# Side-chain replacements in an antibody Fv against an antibiotic biosynthesis monooxygenase

## The starting design and how it sat

The starting design was an antibody Fv, made of paired heavy-chain and light-chain variable domains, placed against an antibiotic biosynthesis monooxygenase from an Actinomycetes bacterium.

Target sequence: MIVISGRMRFDPAHRDHALAEIAPVVAATATEEGNVHYRYYADLEDPNVLLLFEEWRDDEALQAHFAQPYVLSFLEQLPTLGMVEASVHRYDVSTKSLMG

Starting design: VH: QVQLQQSGPGLVKPSGTLSLTCAVSGASVSWFSYWSWVRQSPGRGLEWIGGIGFFGMTNYSPSLKSRVTMSVDQPKNQFSLHLTSVTAADTAVYYCARLGARSSYWGQGTLVTVSS VL: DIQLTQSPSSLSVSVGDRVTITCRASQAIGNQLAWYQQKPGKAPKLLLYAASNLQSGVPSRFSGSGSGTDFTLTISSLQPEDFATYYCQHFSLEIFFGGGTKVEIK

Co-folded model of the target and the binder:
């Protein structure tokens, strides 16, 4: 299983536009066969910071996601949507266990 | 304005390594842009060599991937191409480019000749 | 792996002619096809993206159509500045160019 953890800061003037562009990407990603989880969350202390948490069945599923036209178009647009800071990490997960 | 400026030697000996660098201004070399190298020779037209950028992922042309590496130097805001074991068939004009679904920005081009 | 086959490889045409260039993908690519123009000694210039959308500043005599595997670039009335080589291009994780179509004046 693959986990993607992202933290992105948006300039306040563009935040609402960025959210509008993010919404259809989240909806479309949820229909992908290999997607286990894909959601954006707002930081509790800074609403201009968004956290992205993704779970993918395997590397093939993640590669199929990056090949989607709506993903490629969205990634190309991100700098023009006011994204001023980003860090994204990939985790190769051997075990996922429920704790609660 | 995004601008791409290429540098590197225009002459490489057979069996050597072709090395080119692209300096970017007007934008940061970031994970959300796709930074590519493309070459062109009279007999081959435009040939995409490879790209780097989407979350640091590298993708190379299947025909070249055994001989190609690409890298990013974020402090210098540059990305580079290395093509090993070159032959006369690798003689071409080499372009760096920021290629996207809806836009493209290109360097000035560098003629690289593979000759003794 | 996607192969793009352009036809024809070259055209000899007169100013005012309607020019049609085709590009066929080896598998369905939706509308993820772009058209580039390249003049001698210059880098390629993006003309159309997503099969049919004109880039800003591109004259309206250029148009594109198609989806799936078959795509067409049309120049409705060729102008002297339209002498160039035209390439189709598919943008995904890997990028593929067609073999090119050289448009020459008769």
């Amino acid at each position: 299983m693959i986990v993607i953890s992202g933290r992105m800061r948006f300039d306040p003037a563009h935040r609402d536009h960025a959210l509008a562009e993010i919404a259809p990407v989240v909806a479309a990603t949820a229909t992908e066969e290999g997607n286990v989880h894909y959601r954006y969350y707002a930081d509790l202390e800074d609403p201009n910071v968004l956290l992205l948490f993704e779970e993918w069945r395997d590397d093939e599923a993640l590669q199929a996601h990056f090949a989607q036209p709506y993903v490629l178009s969205f990634l190309e647009q991100l700098p023009t949507l006011g994204m001023v800071e980003a860090s994204v990490h990939r985790y190769d997960v051997s075990t996922k266990s429920l704790m609660g | 304005q995004v601008q791409l400026q290429q540098s590197g030697p225009g002459l490489v000996k057979p069996s050597g390594t072709l090395s080119l660098t692209c300096a970017v201004s007007g934008a940061s070399v970031s994970w959300f842009s796709y930074w590519s190298w493309v070459r062109q020779s009279p007999g081959r037209g435009l040939e995409w060599i490879g790209g780097i950028g989407f979350f640091g992922m590298t993708n190379y042309s299947p025909s070249l991937k055994s001989r190609v590496t690409m890298s990013v130097d974020q402090p210098k805001n540059q990305f580079s191409l290395h093509l090993t074991s070159v032959t006369a068939a690798d003689t071409a004009v080499y372009y760096c480019a920021r290629l996207g679904a809806r836009s493209s920005y290109w360097g000035q081009g560098t003629l690289v000749t593979v000759s003794s | 792996d996607i192969q793009l086959t352009q036809s024809p490889s070259s055209l000899s045409v007169s100013v005012g002619d309607r020019v049609t260039i085709t590009c066929r993908a080896s598998q369905a690519i939706g509308n993820q096809l772009a058209w580039y123009q390249q003049k001698p000694g210059k880098a390629p210039k993006l003309l159309l993206y997503a099969a049919s959308n004109l880039q800003s500043g591109v004259p309206s005599r250029f148009s594109g159509s198609g989806s799936g595997t078959d795509f067409t670039l049309t120049i409705s009335s060729l102008q002297p500045e339209d002498f160039a080589t035209y390439y189709c291009q598919h943008f995904s994780l890997e990028i593929f160019f067609g073999g090119g179509t050289k448009v020459e004046i008769k």

All structures and binding outcomes described here came from a predictive model, and none was measured. Residues are numbered sequentially along each chain, without a standard antibody scheme.

The Fv covered a mostly helical, largely hydrophobic surface. In CDR-H1, heavy-chain W31 touched target V88, and heavy-chain F32 lay against target L75, L78, M83 and A86. In CDR-H2, heavy-chain F54 met target L72 and L75, heavy-chain F55 met target F66 and V88, and heavy-chain M57 also rested on target F66.

CDR-H3 supplied the polar contacts: heavy-chain A101, R102 and S103 all hydrogen-bonded to target E76. Light-chain Q32 touched target P69, light-chain F91 touched target L72, and light-chain L93 covered target F66 and A67.

Each mutant was compared with the reference, meaning the best design so far. The starting design was the first reference.

## Mutant 1: heavy-chain R102Y/light-chain F91W

Heavy-chain R102 had hydrogen-bonded to target S73 and, through its backbone, to target E76, while light-chain F91 had rested on target L72. Replacing them with tyrosine and tryptophan was predicted to destabilize the complex, and the pair was dropped. The model could not place this mutant reliably. Losing the arginine's hydrogen bond or crowding target L72 might have contributed, but the two effects were not separated.

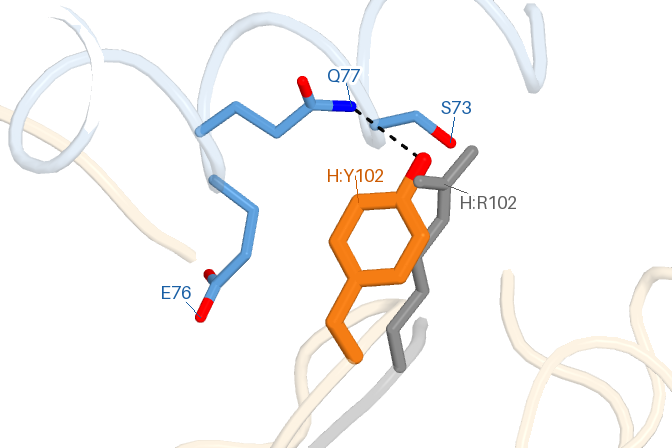
Heavy-chain R102Y beside target S73, E76 and Q77, with the old side chain in gray, the new one in orange and target residues in blue. Each close-up shows one of several predicted models, with close polar atoms joined by dashes; the text counts only contacts that most of the models share.

## Mutant 2: heavy-chain R102H/light-chain L93K

Histidine replaced heavy-chain R102, the partner of target S73 and E76, and lysine replaced light-chain L93, which had covered target F66 and A67. Computed binding went down, so the reference stayed. No dependable arrangement emerged. One plausible cost was the charged end of lysine, which is expensive to remove from water against a nonpolar patch.

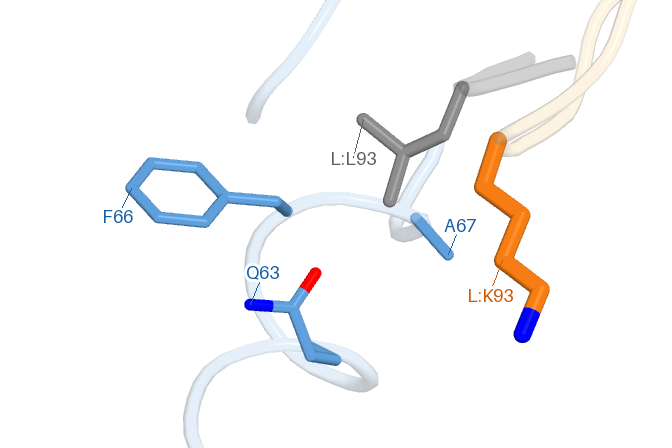
Light-chain L93K, laid onto the reference pose, with target Q63, F66 and A67.

## Mutant 3: heavy-chain F32M

The ring of heavy-chain F32 had lain against target L75, L78, M83 and A86. Methionine here was disfavored by the calculation and was not kept. Its contacts could not be assigned with confidence. Methionine is hydrophobic but more flexible than phenylalanine, so in the starting design the rigid ring may have helped hold the Fv in place.

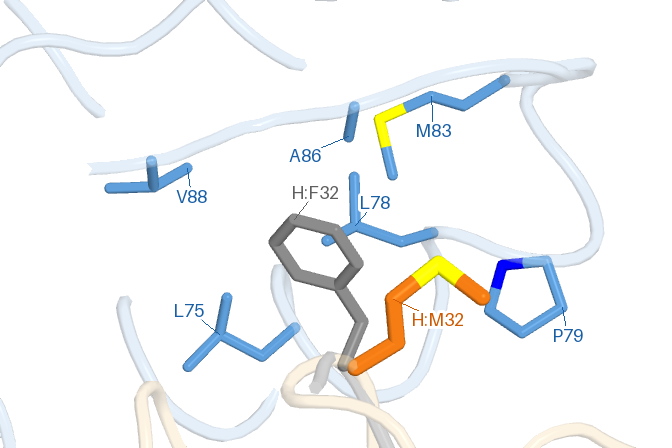
Heavy-chain F32M among target L75, L78, P79, M83, A86 and V88.

## Mutant 4: heavy-chain W31T/A101K

Heavy-chain W31 had touched target V88, and the backbone of heavy-chain A101 had bonded to target E76. With threonine and lysine in their places, the Fv was less likely to bind, by the model, and both were discarded. Its position was too uncertain to show whether the lysine reached target E76. The loss of the broad tryptophan ring was one possible cause, though either replacement could have been responsible.

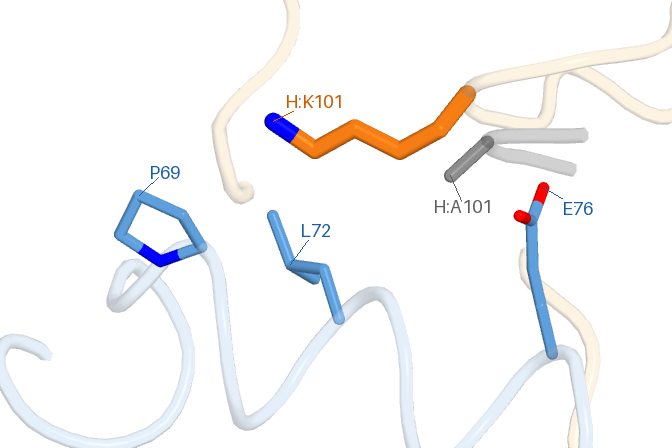
Heavy-chain A101K near target P69, L72 and E76.

## Mutant 5: heavy-chain R102S/light-chain Q32N

Both replacements shortened a polar side chain. Heavy-chain R102 had bonded to target S73 and E76, and light-chain Q32 had leaned on target P69. The combination was computed to be unfavorable, leaving the reference unchanged. There was no trustworthy structure to inspect, but one or both shorter side chains may have failed to reach the target.

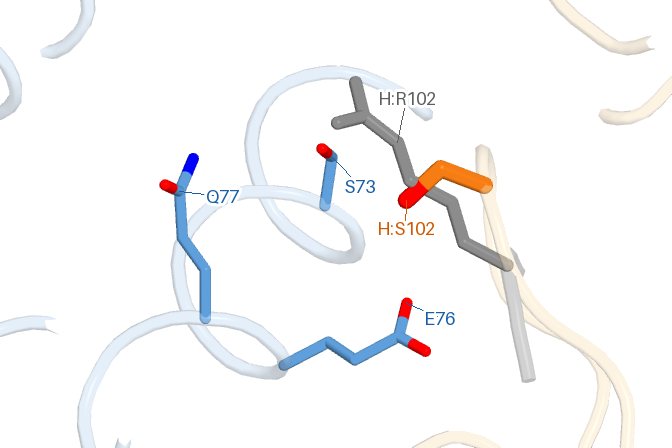
Heavy-chain R102S with target S73, E76 and Q77.

## Mutant 6: heavy-chain A101L/light-chain L93E

Leucine replaced heavy-chain A101, whose backbone had bonded to target E76, and glutamate replaced light-chain L93 over target F66 and A67. The calculation disfavored the pair, which was set aside. The model did not settle on a binding mode. A carboxylate facing nonpolar residues was a likely liability, while the effect of the new leucine remained unknown.

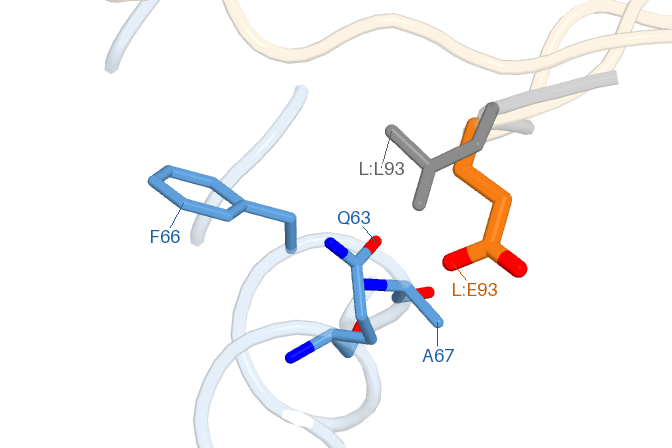
Light-chain L93E beside target Q63, F66 and A67.

## Mutant 7: light-chain S92R

Light-chain S92 had only grazed target A67 and L72. Arginine in its place was predicted to destabilize the complex and was not adopted. No reliable geometry was obtained, and the faint original contacts did not explain the result. A long, charged side chain may have lacked room or disturbed the CDR-L3 loop.

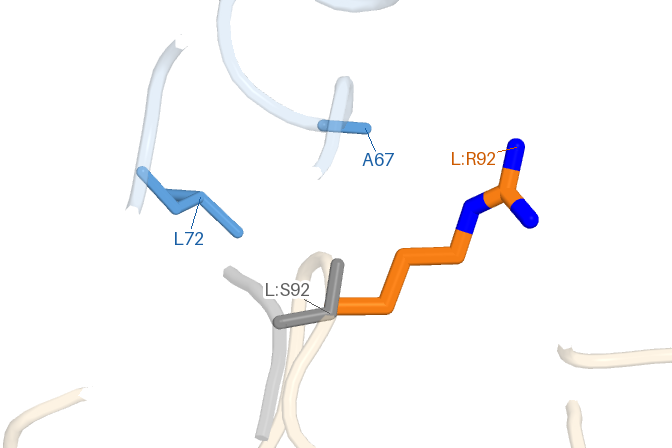
Light-chain S92R, superimposed on the reference pose, with target A67 and L72.

## Mutant 8: heavy-chain R102H

This mutant changed only heavy-chain R102, which had bonded to target S73 and E76. Computed binding was about the same, and the reference kept its arginine. Histidine preserved the backbone hydrogen bond to target E76 and packed against that residue, but made no bond to target S73.

The arginine side chain therefore appeared dispensable. This also pointed to light-chain L93K as the likelier cause of the predicted loss in mutant 2.

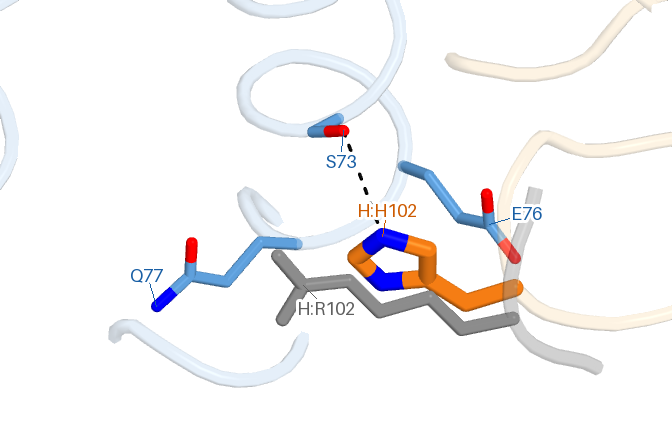
Heavy-chain R102H alongside target S73, E76 and Q77.

## Mutant 9: heavy-chain W31E

Glutamate replaced heavy-chain W31, which had rested on target V88 in a strand. By the model, this mutant was less likely to bind, and tryptophan stayed. The new contacts were uncertain. Valine offers a carboxylate neither a countercharge nor a side-chain hydrogen bond, so a hydrophobic ring probably suited this spot better.

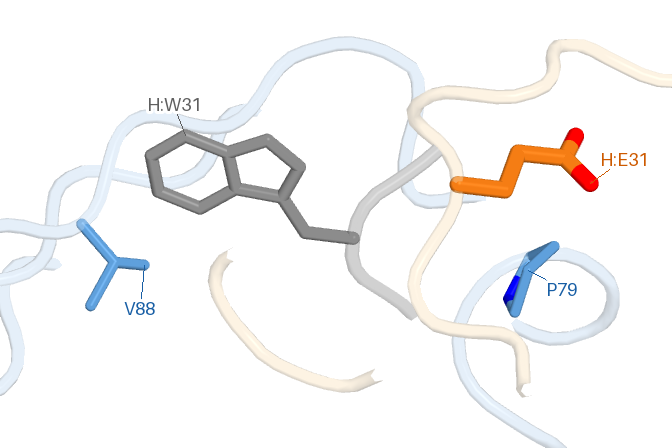
Heavy-chain W31E, laid onto the reference pose, near target P79 and V88.

## Mutant 10: heavy-chain F54L/light-chain L93A

Heavy-chain F54 had met target L72 and L75, and light-chain L93 had met target F66 and A67. Both replacements were smaller but still nonpolar. Computed binding went down, and neither was retained. The Fv had no well-defined placement. Hydrophobic character alone was apparently insufficient, and at least one of these positions may also have needed bulk.

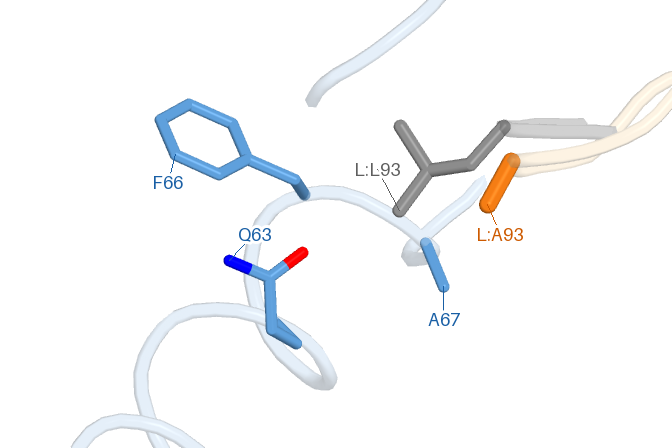
Light-chain L93A, overlaid on the reference pose, with target Q63, F66 and A67.

## Mutant 11: light-chain L93Q

Light-chain L93, the partner of target F66 and A67, became glutamine, which is similar in size but polar. The replacement was computed to be unfavorable, so the starting design remained the reference. Although the model gave no dependable contacts, this mutant isolated the position. Together with the lysine, glutamate and alanine mutants, it suggested a need for a substantial nonpolar side chain here.

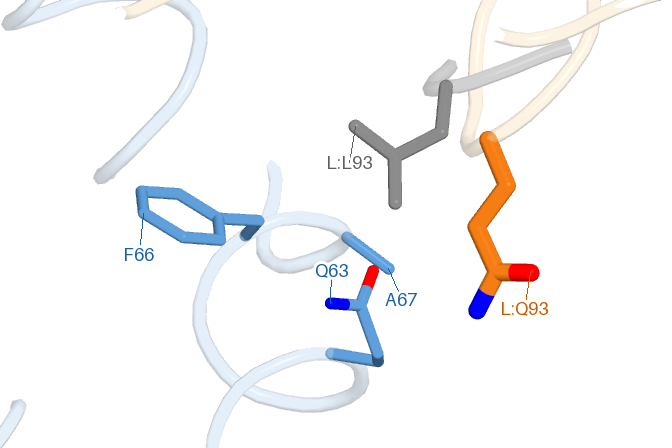
Light-chain L93Q, placed on the reference pose, beside target Q63, F66 and A67.

## Mutant 12: heavy-chain N59Y

Heavy-chain N59, in CDR-H2, had made no consistent contact with the target. Tyrosine there was predicted to stabilize the complex, and this mutant became the reference. Heavy-chain Y59 hydrogen-bonded to target Q63, and elsewhere heavy-chain F32 gained contact with target P79. The longer side chain probably bridged a gap that asparagine could not, extending the interface from a previously unused position.

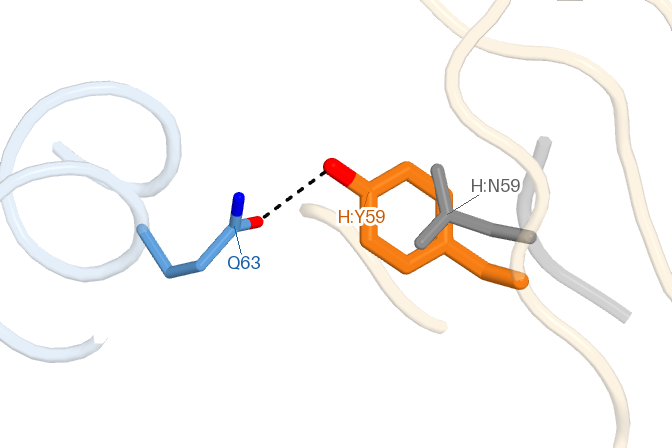
Heavy-chain N59Y with target Q63.

## Mutant 13: heavy-chain A101Y

Heavy-chain A101 had engaged target E76 through its backbone. With tyrosine in its place, computed binding went up, and the reference now carried heavy-chain N59Y/A101Y. Heavy-chain Y101 kept the backbone bond and packed against target P69 and S73, while heavy-chain F32 lost its contact with target P79.

The ring likely covered helical surface beyond the reach of alanine. Lysine and leucine had been tried here only alongside other replacements, so those mutants had never shown that the position must stay small.

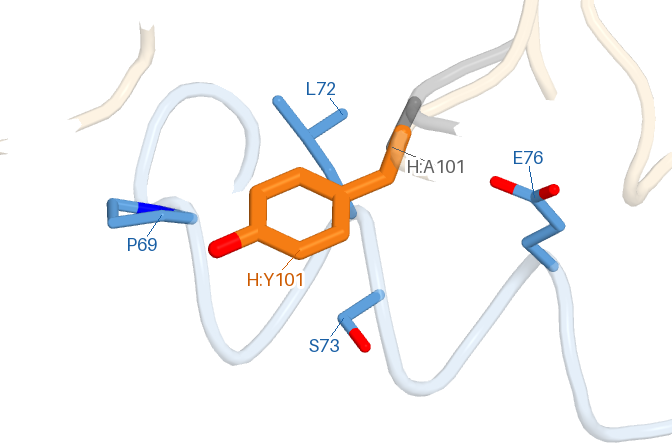
Heavy-chain A101Y among target P69, L72, S73 and E76.

## Mutant 14: heavy-chain F54Y

This replacement added a hydroxyl to heavy-chain F54, whose ring had lain on target L72 and L75. The calculation neither favored nor disfavored it, and the reference was unchanged. Tyrosine touched the same leucines, and light-chain Q32 gained a hydrogen bond to the backbone of target A67 without evident benefit. The ring, common to both side chains, seemed to be what mattered.

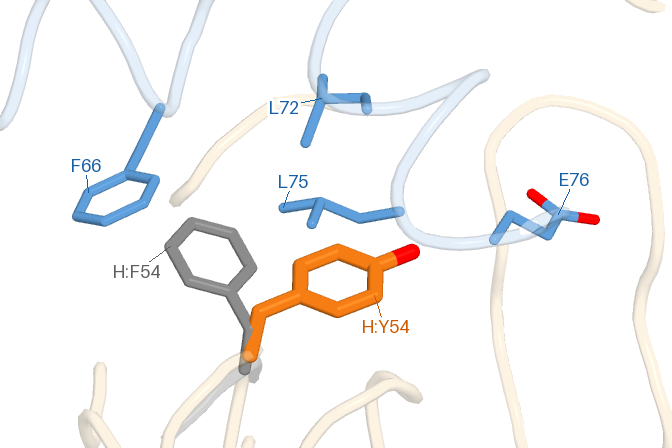
Heavy-chain F54Y near target F66, L72, L75 and E76.

## Mutant 15: heavy-chain W31F

Heavy-chain W31 had touched target V88 at the start but had no persistent contact in the current reference. Phenylalanine left computed binding essentially level and was not carried forward. It also lacked a persistent contact, although heavy-chain F32 regained target P79. A smaller aromatic residue was apparently tolerated, perhaps because the position was only loosely engaged in this background.

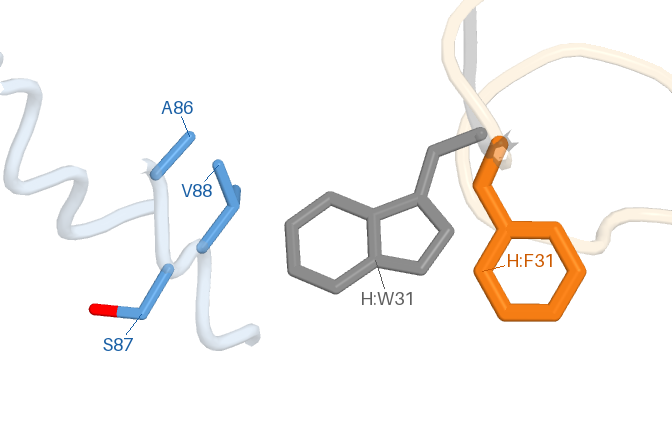
Heavy-chain W31F with target A86, S87 and V88.

## Mutant 16: heavy-chain F32M/F54Y

Heavy-chain F32 had contacted target L75, L78, M83 and A86, and heavy-chain F54 had contacted target L72 and L75. Methionine and tyrosine together were favored by the calculation, and this mutant became the reference. Heavy-chain M32 kept target L78 and M83, gave up L75 and A86, and reached P79. Heavy-chain Y54 stayed on target L72 and L75.

Heavy-chain F54Y alone had made little difference, and heavy-chain F32M had been disfavored in the starting design, so the value of methionine depended on context. Its flexibility may have become useful once other residues held the Fv in place. The comparisons did not reveal whether it needed heavy-chain Y54, the tyrosines adopted earlier, or both.

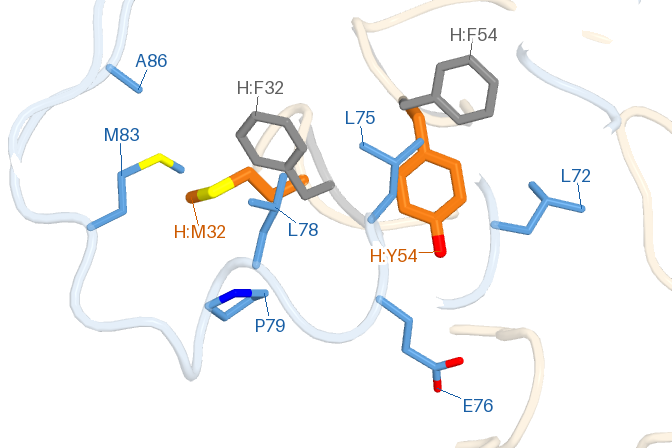
Heavy-chain F32M/F54Y with target L72, L75, E76, L78, P79, M83 and A86.

## The final design

The best design overall carried heavy-chain F32M/F54Y/N59Y/A101Y and an unchanged light chain. By the model, it was far more likely to bind than the starting design, although its interface was predicted with only moderate confidence.

Final design: VH: QVQLQQSGPGLVKPSGTLSLTCAVSGASVSWMSYWSWVRQSPGRGLEWIGGIGYFGMTYYSPSLKSRVTMSVDQPKNQFSLHLTSVTAADTAVYYCARLGYRSSYWGQGTLVTVSS VL: DIQLTQSPSSLSVSVGDRVTITCRASQAIGNQLAWYQQKPGKAPKLLLYAASNLQSGVPSRFSGSGSGTDFTLTISSLQPEDFATYYCQHFSLEIFFGGGTKVEIK

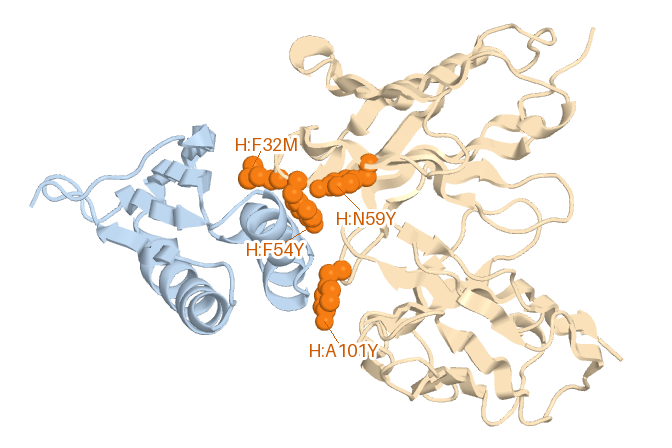
The whole final complex, with the target in pale blue, the Fv in pale orange and side chains that differ from the start as orange spheres.

## What this target wants from a binder

The predictions favored broad hydrophobic coverage of target F66, L72, L75, L78 and M83. This meant leucine at light-chain 93 and an aromatic ring at heavy-chain 54. At heavy-chain 32, phenylalanine was preferred in the starting design, and methionine was favored only alongside the added tyrosines. Heavy-chain 31 accepted tryptophan or phenylalanine, and its tryptophan lay on target A86 and V88 in the final complex. Heavy-chain F55 and M57 and light-chain Q32 and F91 also packed against the target, but were never tested individually.

Among polar contacts, the favored designs kept target E76 bonded to the backbone of heavy-chain 101 to 103 and to the side chain of heavy-chain S103. Either arginine or histidine served at heavy-chain 102. The most clearly attributable predicted gains came from tyrosines that reached additional surface: heavy-chain Y59 to target Q63, and heavy-chain Y101 to target P69 and S73.

The calculations argued against glutamine at light-chain 93, and probably against charged or very small residues there too. They also disfavored glutamate at heavy-chain 31 and arginine at light-chain 92. Overall, they favored keeping the nonpolar patches covered and the bonds to target E76 intact while adding contacts around them.